The target is a RES domain-containing protein from Burkholderia. Its site is an exposed β-strand edge beside a hydrophobic patch, and a 63-residue minibinder pairs its second strand with that edge.

Target sequence: MLRDQLDEQFGIPPDAPRVITAGTLTLTLDRAGRLCSLDFYTNVDHWQKVDTLPPIPVSPHTPSFGAAFDALGRASAQEPAVGYDRASQCIYLIWRDDASVGYAIAPNLSVAATPDGRLARIELAGISPF

Starting binder: MIKTWVVILVNFFENGDVEIHIDLLYGEEKMPDLEKILKRPPRSKAKLIKPYLFVYFVFLLEN

A model of the two together, with the target as the first chain:
Amino acid sequence: MLRDQLDEQFGIPPDAPRVITAGTLTLTLDRAGRLCSLDFYTNVDHWQKVDTLPPIPVSPHTPSFGAAFDALGRASAQEPAVGYDRASQCIYLIWRDDASVGYAIAPNLSVAATPDGRLARIELAGISPF
Amino acid sequence: MIKTWVVILVNFFENGDVEIHIDLLYGEEKMPDLEKILKRPPRSKAKLIKPYLFVYFVFLLEN
Repeated sequence: MLRDQLDEQFGIPPDAPRVITAGTLTLTLDRAGRLCSLDFYTNVDHWQKVDTLPPIPVSPHTPSFGAAFDALGRASAQEPAVGYDRASQCIYLIWRDDASVGYAIAPNLSVAATPDGRLARIELAGISPF
Repeated sequence: MIKTWVVILVNFFENGDVEIHIDLLYGEEKMPDLEKILKRPPRSKAKLIKPYLFVYFVFLLEN
């Protein structure tokens, strides 16, 4: 309640961006489907060991996320599995194993999609928890 | 929109909890206020436990 009032006081738009939730993962999107924020909470005890994945082609385009949003701009998705590859120091959020095209968002942040355009994984590199 | 700021924050806690926060600010020419972003309260019980490792990345991307 108070947080919402403060947000309006600082001029945050009342028509919030679209939001996808998947367990403790929250993706906030603009109206064009571009990623605006990612919030994730996990525990290393649940992380799976991941061997270095084979490279996939990288699209030059900015990825666009979509879902069956309700009237409030909210959607739910399956909770991802979490993996870690020590060799590449990468955290993986994994939905599917048939990724065919990647999209670079930042030097250490990328996403991958299946041939039919479903989210397969999100990769965050440069992470050494030890 | 030719400039995008990307801020990535990762907190590791002694109980094994990990919090990841990523913000993308499209069309912003000035660097985001990192002091405000870094003071964002954690969402888990981990806010009662100090992080043992805090990793952050700040990028300016031109598209």

At the start, binder residues G16, V18, I20, I22 and L24 form backbone hydrogen bonds along target residues 36 to 44. All mutations are in the binder, and each mutant is compared with the template, the best design up to that point. The structures and the effects on binding are all computed predictions, not measurements.

## Mutant 1

I8->S/I20->K is predicted to bind far more weakly. Both isoleucines rest against target L124, and I20 also packs and pairs with target F40. Neither replacement holds a contact, and the binder docks differently, probably because polar groups suit this hydrophobic patch poorly.

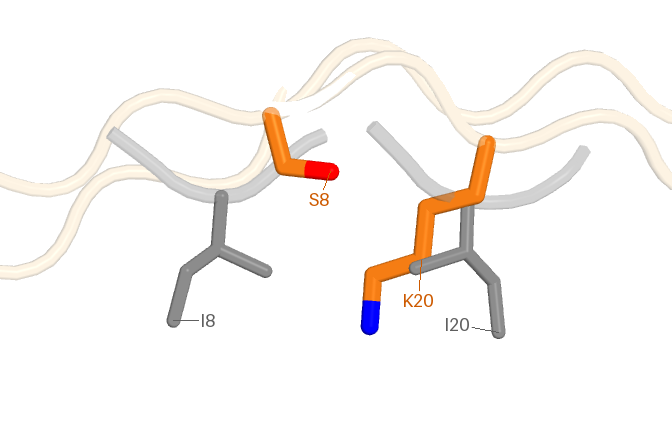
I8->S/I20->K, with the old binder overlaid on the new pose, old side chains gray and new ones orange; target residues, blue in other close-ups, are too distant to draw. The close-ups each come from a single predicted structure, whose polar contacts are dashed; the discussion ignores those that don't recur across predictions.

## Mutant 2

With G16->S/I20->V, predicted binding is much weaker, and the binder cannot be placed reliably. In the template, its G16 pairs with target V44. Serine may crowd that pairing, or valine may underfill the space by target F40 and L124.

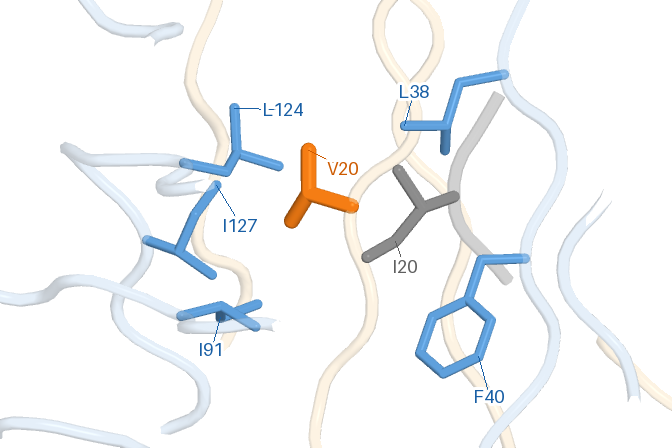
I20->V, overlaid on the template pose, with target L38, F40, I91, L124 and I127.

## Mutant 3

G16->I/Y26->V is expected to reduce affinity sharply. It alters both ends of the pairing strand: the glycine opposite target V44, and the tyrosine lying across target R34, L35 and C36. No dependable pose emerges to show which change matters.

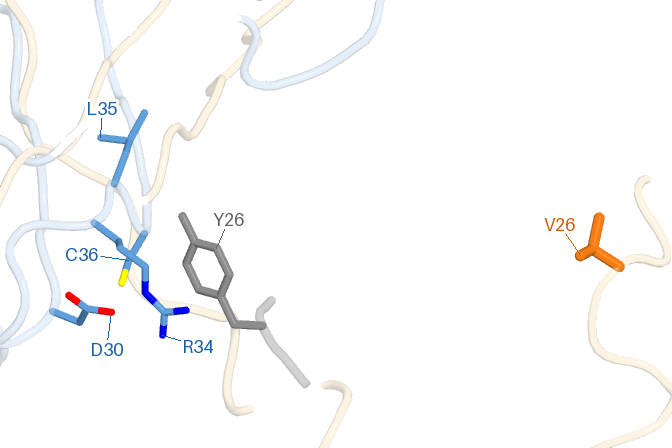
Y26->V on the template pose, beside target D30, R34, L35 and C36.

## Mutant 4

The modelled interaction gets much weaker with D17->L/I20->Y. Leucine cannot reproduce the aspartate's hydrogen bonds to target Y41 and N43, and tyrosine may be too bulky beside target F40. Both explanations are inferences, since the binder's placement is uncertain.

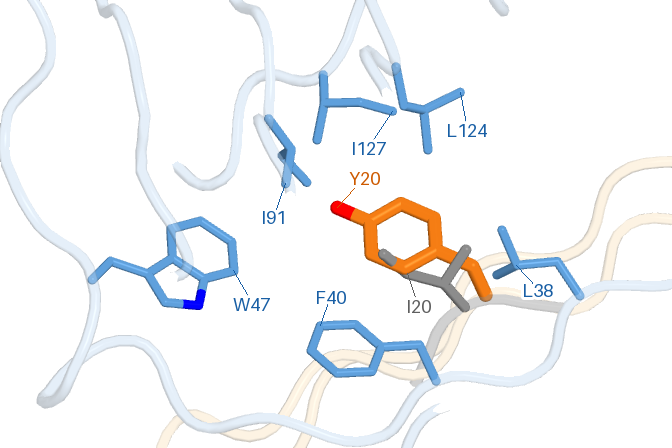
I20->Y on the template pose, among target L38, F40, W47, I91, L124 and I127.

## Mutant 5

N15->S/Y26->A leaves predicted binding about the same, and the template stays. Serine keeps the backbone hydrogen bond to target N43. Alanine gives up the tyrosine's packing and its bond to the target L35 backbone, so those contacts appear dispensable. That makes G16->I the likelier problem in mutant 3.

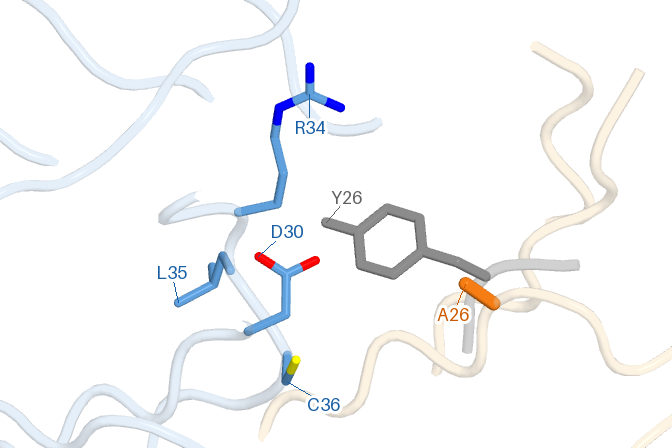
Y26->A beside target D30, R34, L35 and C36.

## Mutant 6

For D17->L/I20->K, predicted binding is far weaker, with no reliable pose. Leucine removes the polar group that meets target Y41 and N43, while lysine brings a charge to the position facing target F40 and L124. Every I20 replacement so far accompanies a large loss, though always alongside another mutation.

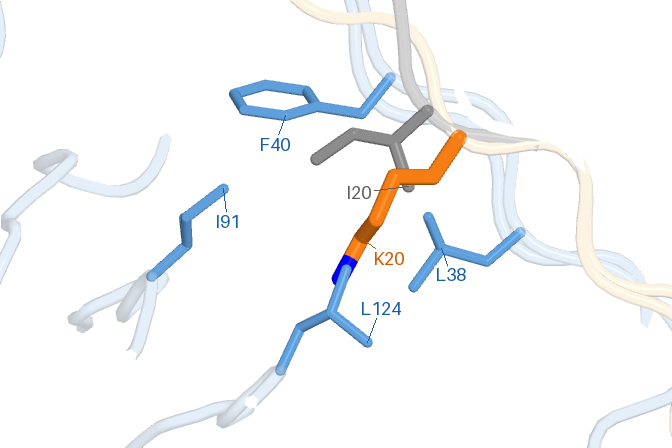
I20->K on the template pose, with target L38, F40, I91 and L124.

## Mutant 7

V18->H/F59->Y is predicted to bind much more tightly and becomes the template. Histidine keeps valine's pairing with target T42 and packing against W47, and adds a hydrogen bond to target S128. Tyrosine loses the phenylalanine's contacts with target A106, P107 and N108.

The binder shifts: its Y56 now meets target P107 and N108, and its V10 reaches target I127, while its I8, F12 and L53 lose some packing. The gain may come from this repositioning, and neither mutation can be credited alone.

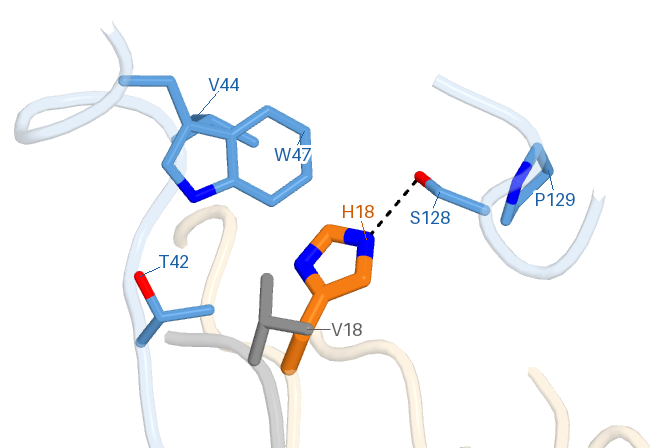
V18->H with target T42, V44, W47, S128 and P129.

## Mutant 8

On the new template, G16->H/I20->V makes the modelled interaction far weaker. As in mutant 2, changing the residues opposite target V44 and F40 leaves no trustworthy pose. Glycine's small size or backbone freedom may be needed, but the shorter side chain at binder position 20 could also be responsible.

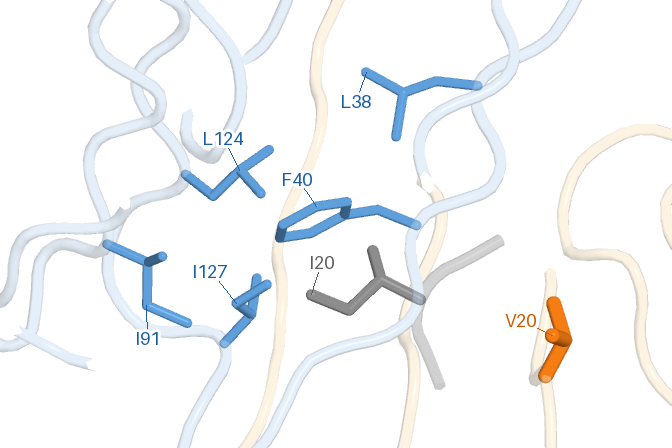
I20->V on the template pose, surrounded by target L38, F40, I91, L124 and I127.

## Mutant 9

F12->I/L61->P is expected to enhance affinity, and both mutations carry forward. Isoleucine only grazes target P129, where phenylalanine packs. Proline retains the leucine's current packing against target P60 and H61, with less backbone bonding to target T62.

These local changes do not explain the gain. It may arise elsewhere, as binder I8 settles against target L109 and L124, and binder K50 bonds to the target S128 backbone.

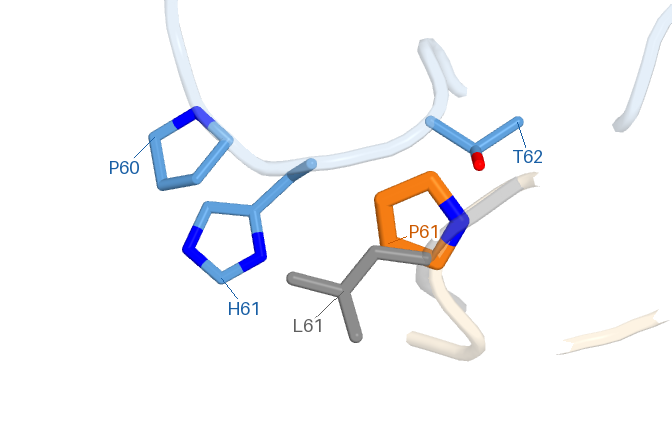
L61->P beside target P60, H61 and T62.

## Mutant 10

Predicted binding is much weaker for H21->F/F54->N. Phenylalanine still touches target D39 but lacks the histidine's hydrogen bond to it and its packing against target Y41. Asparagine merely brushes target N108, whereas the original ring covers both N108 and I127. Binder I8 also loses its hydrophobic contacts. The polar loss, the nonpolar losses or both could account for the drop.

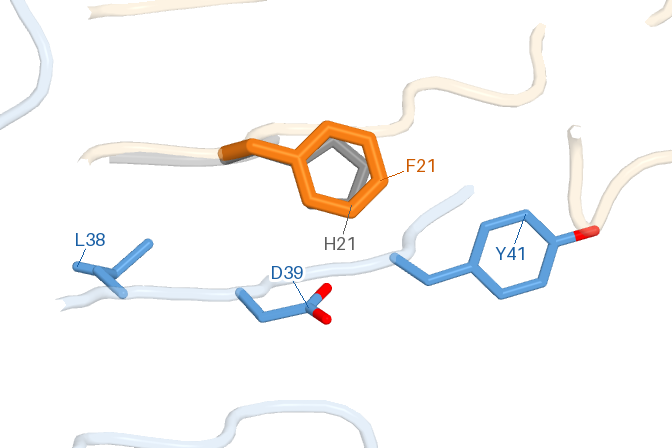
H21->F with target L38, D39 and Y41.

## Mutant 11

With H18->V/P61->K, the modelled interaction is essentially unchanged, so the template is kept. Valine preserves contact with target T42 and W47, and binder I12 takes over packing against target P129. Lysine packs where proline does and pairs with the backbone of target P60 and T62. Histidine therefore seems unnecessary here, despite its presence in mutant 7.

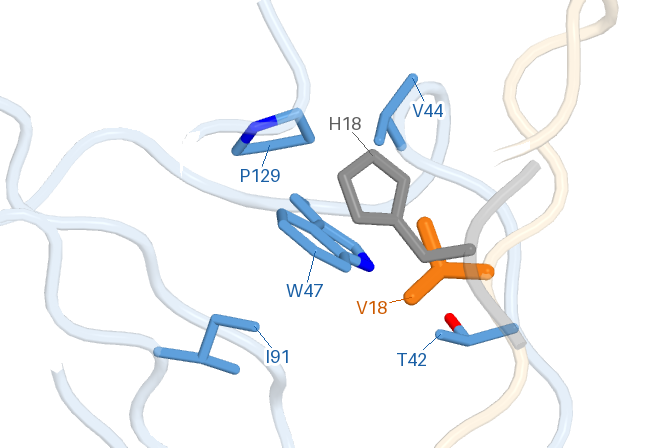
H18->V among target T42, V44, W47, I91 and P129.

## Mutant 12

R43->W/K50->N is predicted to bind far more weakly. The arginine lies against target Y41, and the lysine donates hydrogen bonds to the backbone of target S128 and F130. Neither replacement keeps a stable contact. The pose also shifts, taking binder I8 off target L109 and L124, which may add to the cost.

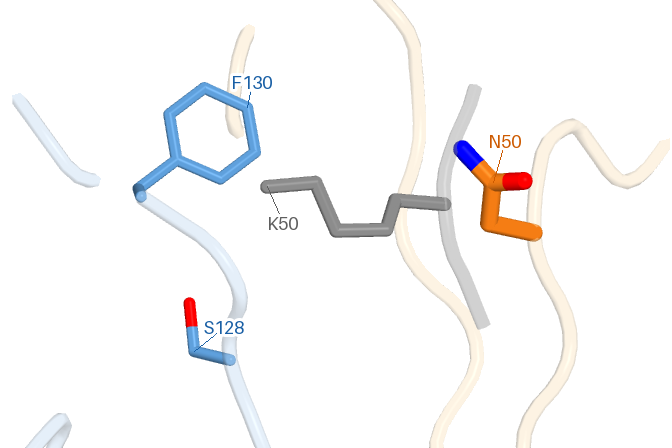
K50->N with target S128 and F130.

## Mutant 13

H18->V/P61->L is expected to leave affinity about the same and is not adopted. Both positions revert to their starting residues, with valine still meeting target T42 and W47, and leucine target P60 to T62. Only F12->I/F59->Y now separates this mutant from the start, so that pair appears sufficient to hold the predicted gain.

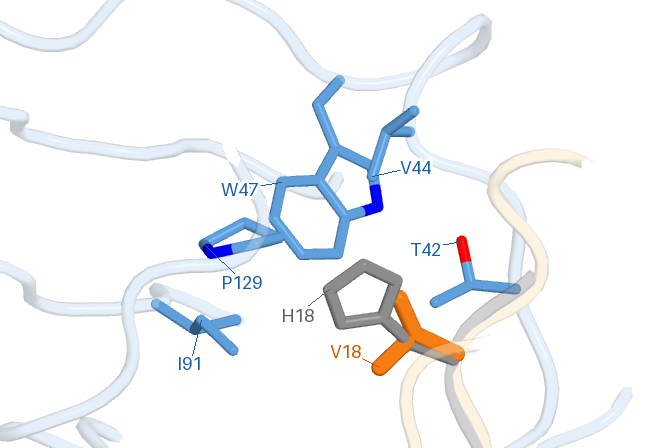
H18->V beside target T42, V44, W47, I91 and P129.

## Mutant 14

The modelled interaction gets weaker with I2->R/H18->R. Binder position 2 loses only a glancing contact with target R34. Binder R18 keeps the histidine's contacts, adds packing against target V44 and bonds to the target P129 backbone. However, binder I8 leaves target L109 and L124, and that lost burial may outweigh the additions.

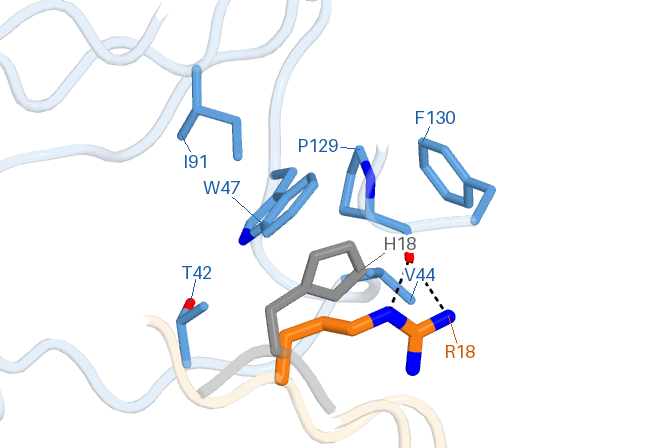
H18->R with target T42, V44, W47, I91, P129 and F130.

## Mutant 15

D23->N/K50->M makes little difference to predicted binding, and the template stands. Asparagine, like aspartate, skims target C36 and S37. Methionine loses the lysine's hydrogen bonds, while binder R40 gains a salt bridge to target D39. The lysine's bonds thus look replaceable, suggesting that mutant 12 suffers from R43->W or from asparagine specifically.

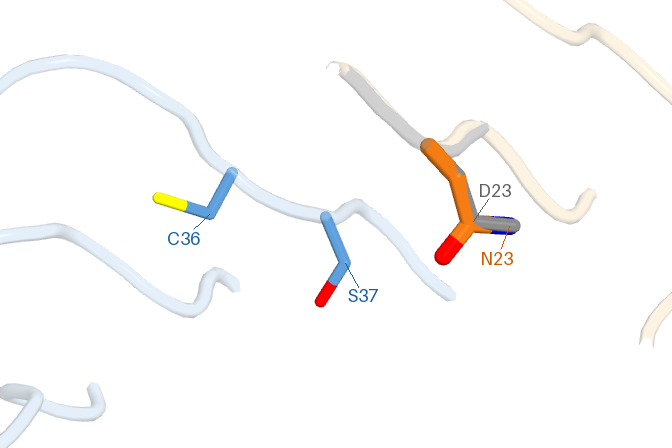
D23->N next to target C36 and S37.

## Mutant 16

K50->L/Y52->N is expected to reduce affinity greatly. The lysine's backbone partners are lost, as are the tyrosine's packing against target I127 and its bond to the target S128 backbone, and the binder adopts another pose. Since methionine is tolerated at binder position 50, losing the tyrosine is the likelier cause, although branched leucine may contribute.

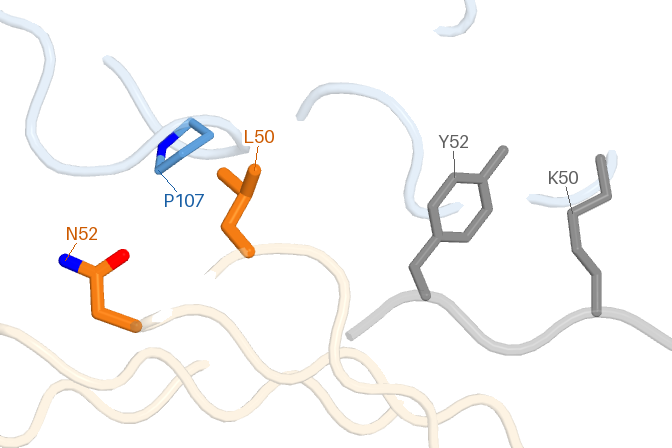
K50->L/Y52->N, with the old binder overlaid on the new pose and target P107 drawn.

## The best design and what the target favors

The best design is mutant 9, which carries F12->I/V18->H/F59->Y/L61->P. It has a confidently modelled interface and is predicted to bind far more tightly than the start.

Final binder: MIKTWVVILVNIFENGDHEIHIDLLYGEEKMPDLEKILKRPPRSKAKLIKPYLFVYFVYLPEN

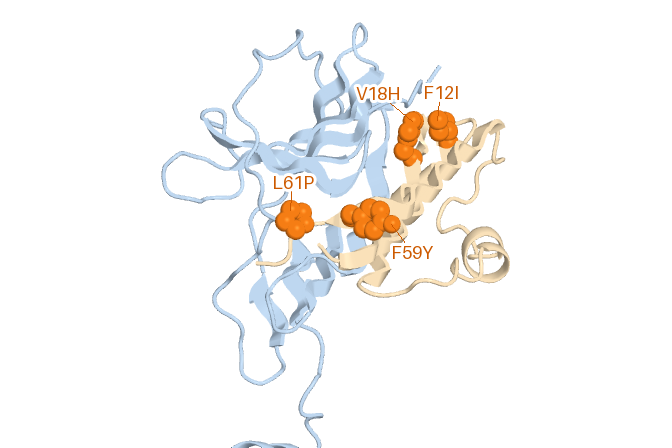
The final complex, with the target pale blue, the binder pale orange and side chains that differ from the start as orange spheres.

The predictions favor a binder strand paired along target C36 to V44, with glycine at binder position 16 and isoleucine at 20, against target F40 and L124. Binder I8 and I22 extend this aliphatic surface over target L38, L109 and L124. They also favor keeping the binder's aromatic Y52 and F54 over target I127, a hydrogen-bonding H21 opposite target D39, and possibly binder D17 and R43 near target N43 and Y41. Each preference is inferred from paired mutations or contacts alone.

There is more freedom at binder positions 18 (histidine or valine), 26 (tyrosine or alanine), 50 (lysine or methionine) and 61 (proline, leucine or lysine). The predictions argue against adding a side chain at binder position 16, changing size or charge at 20, or replacing the rings at 52 and 54 with small polar groups.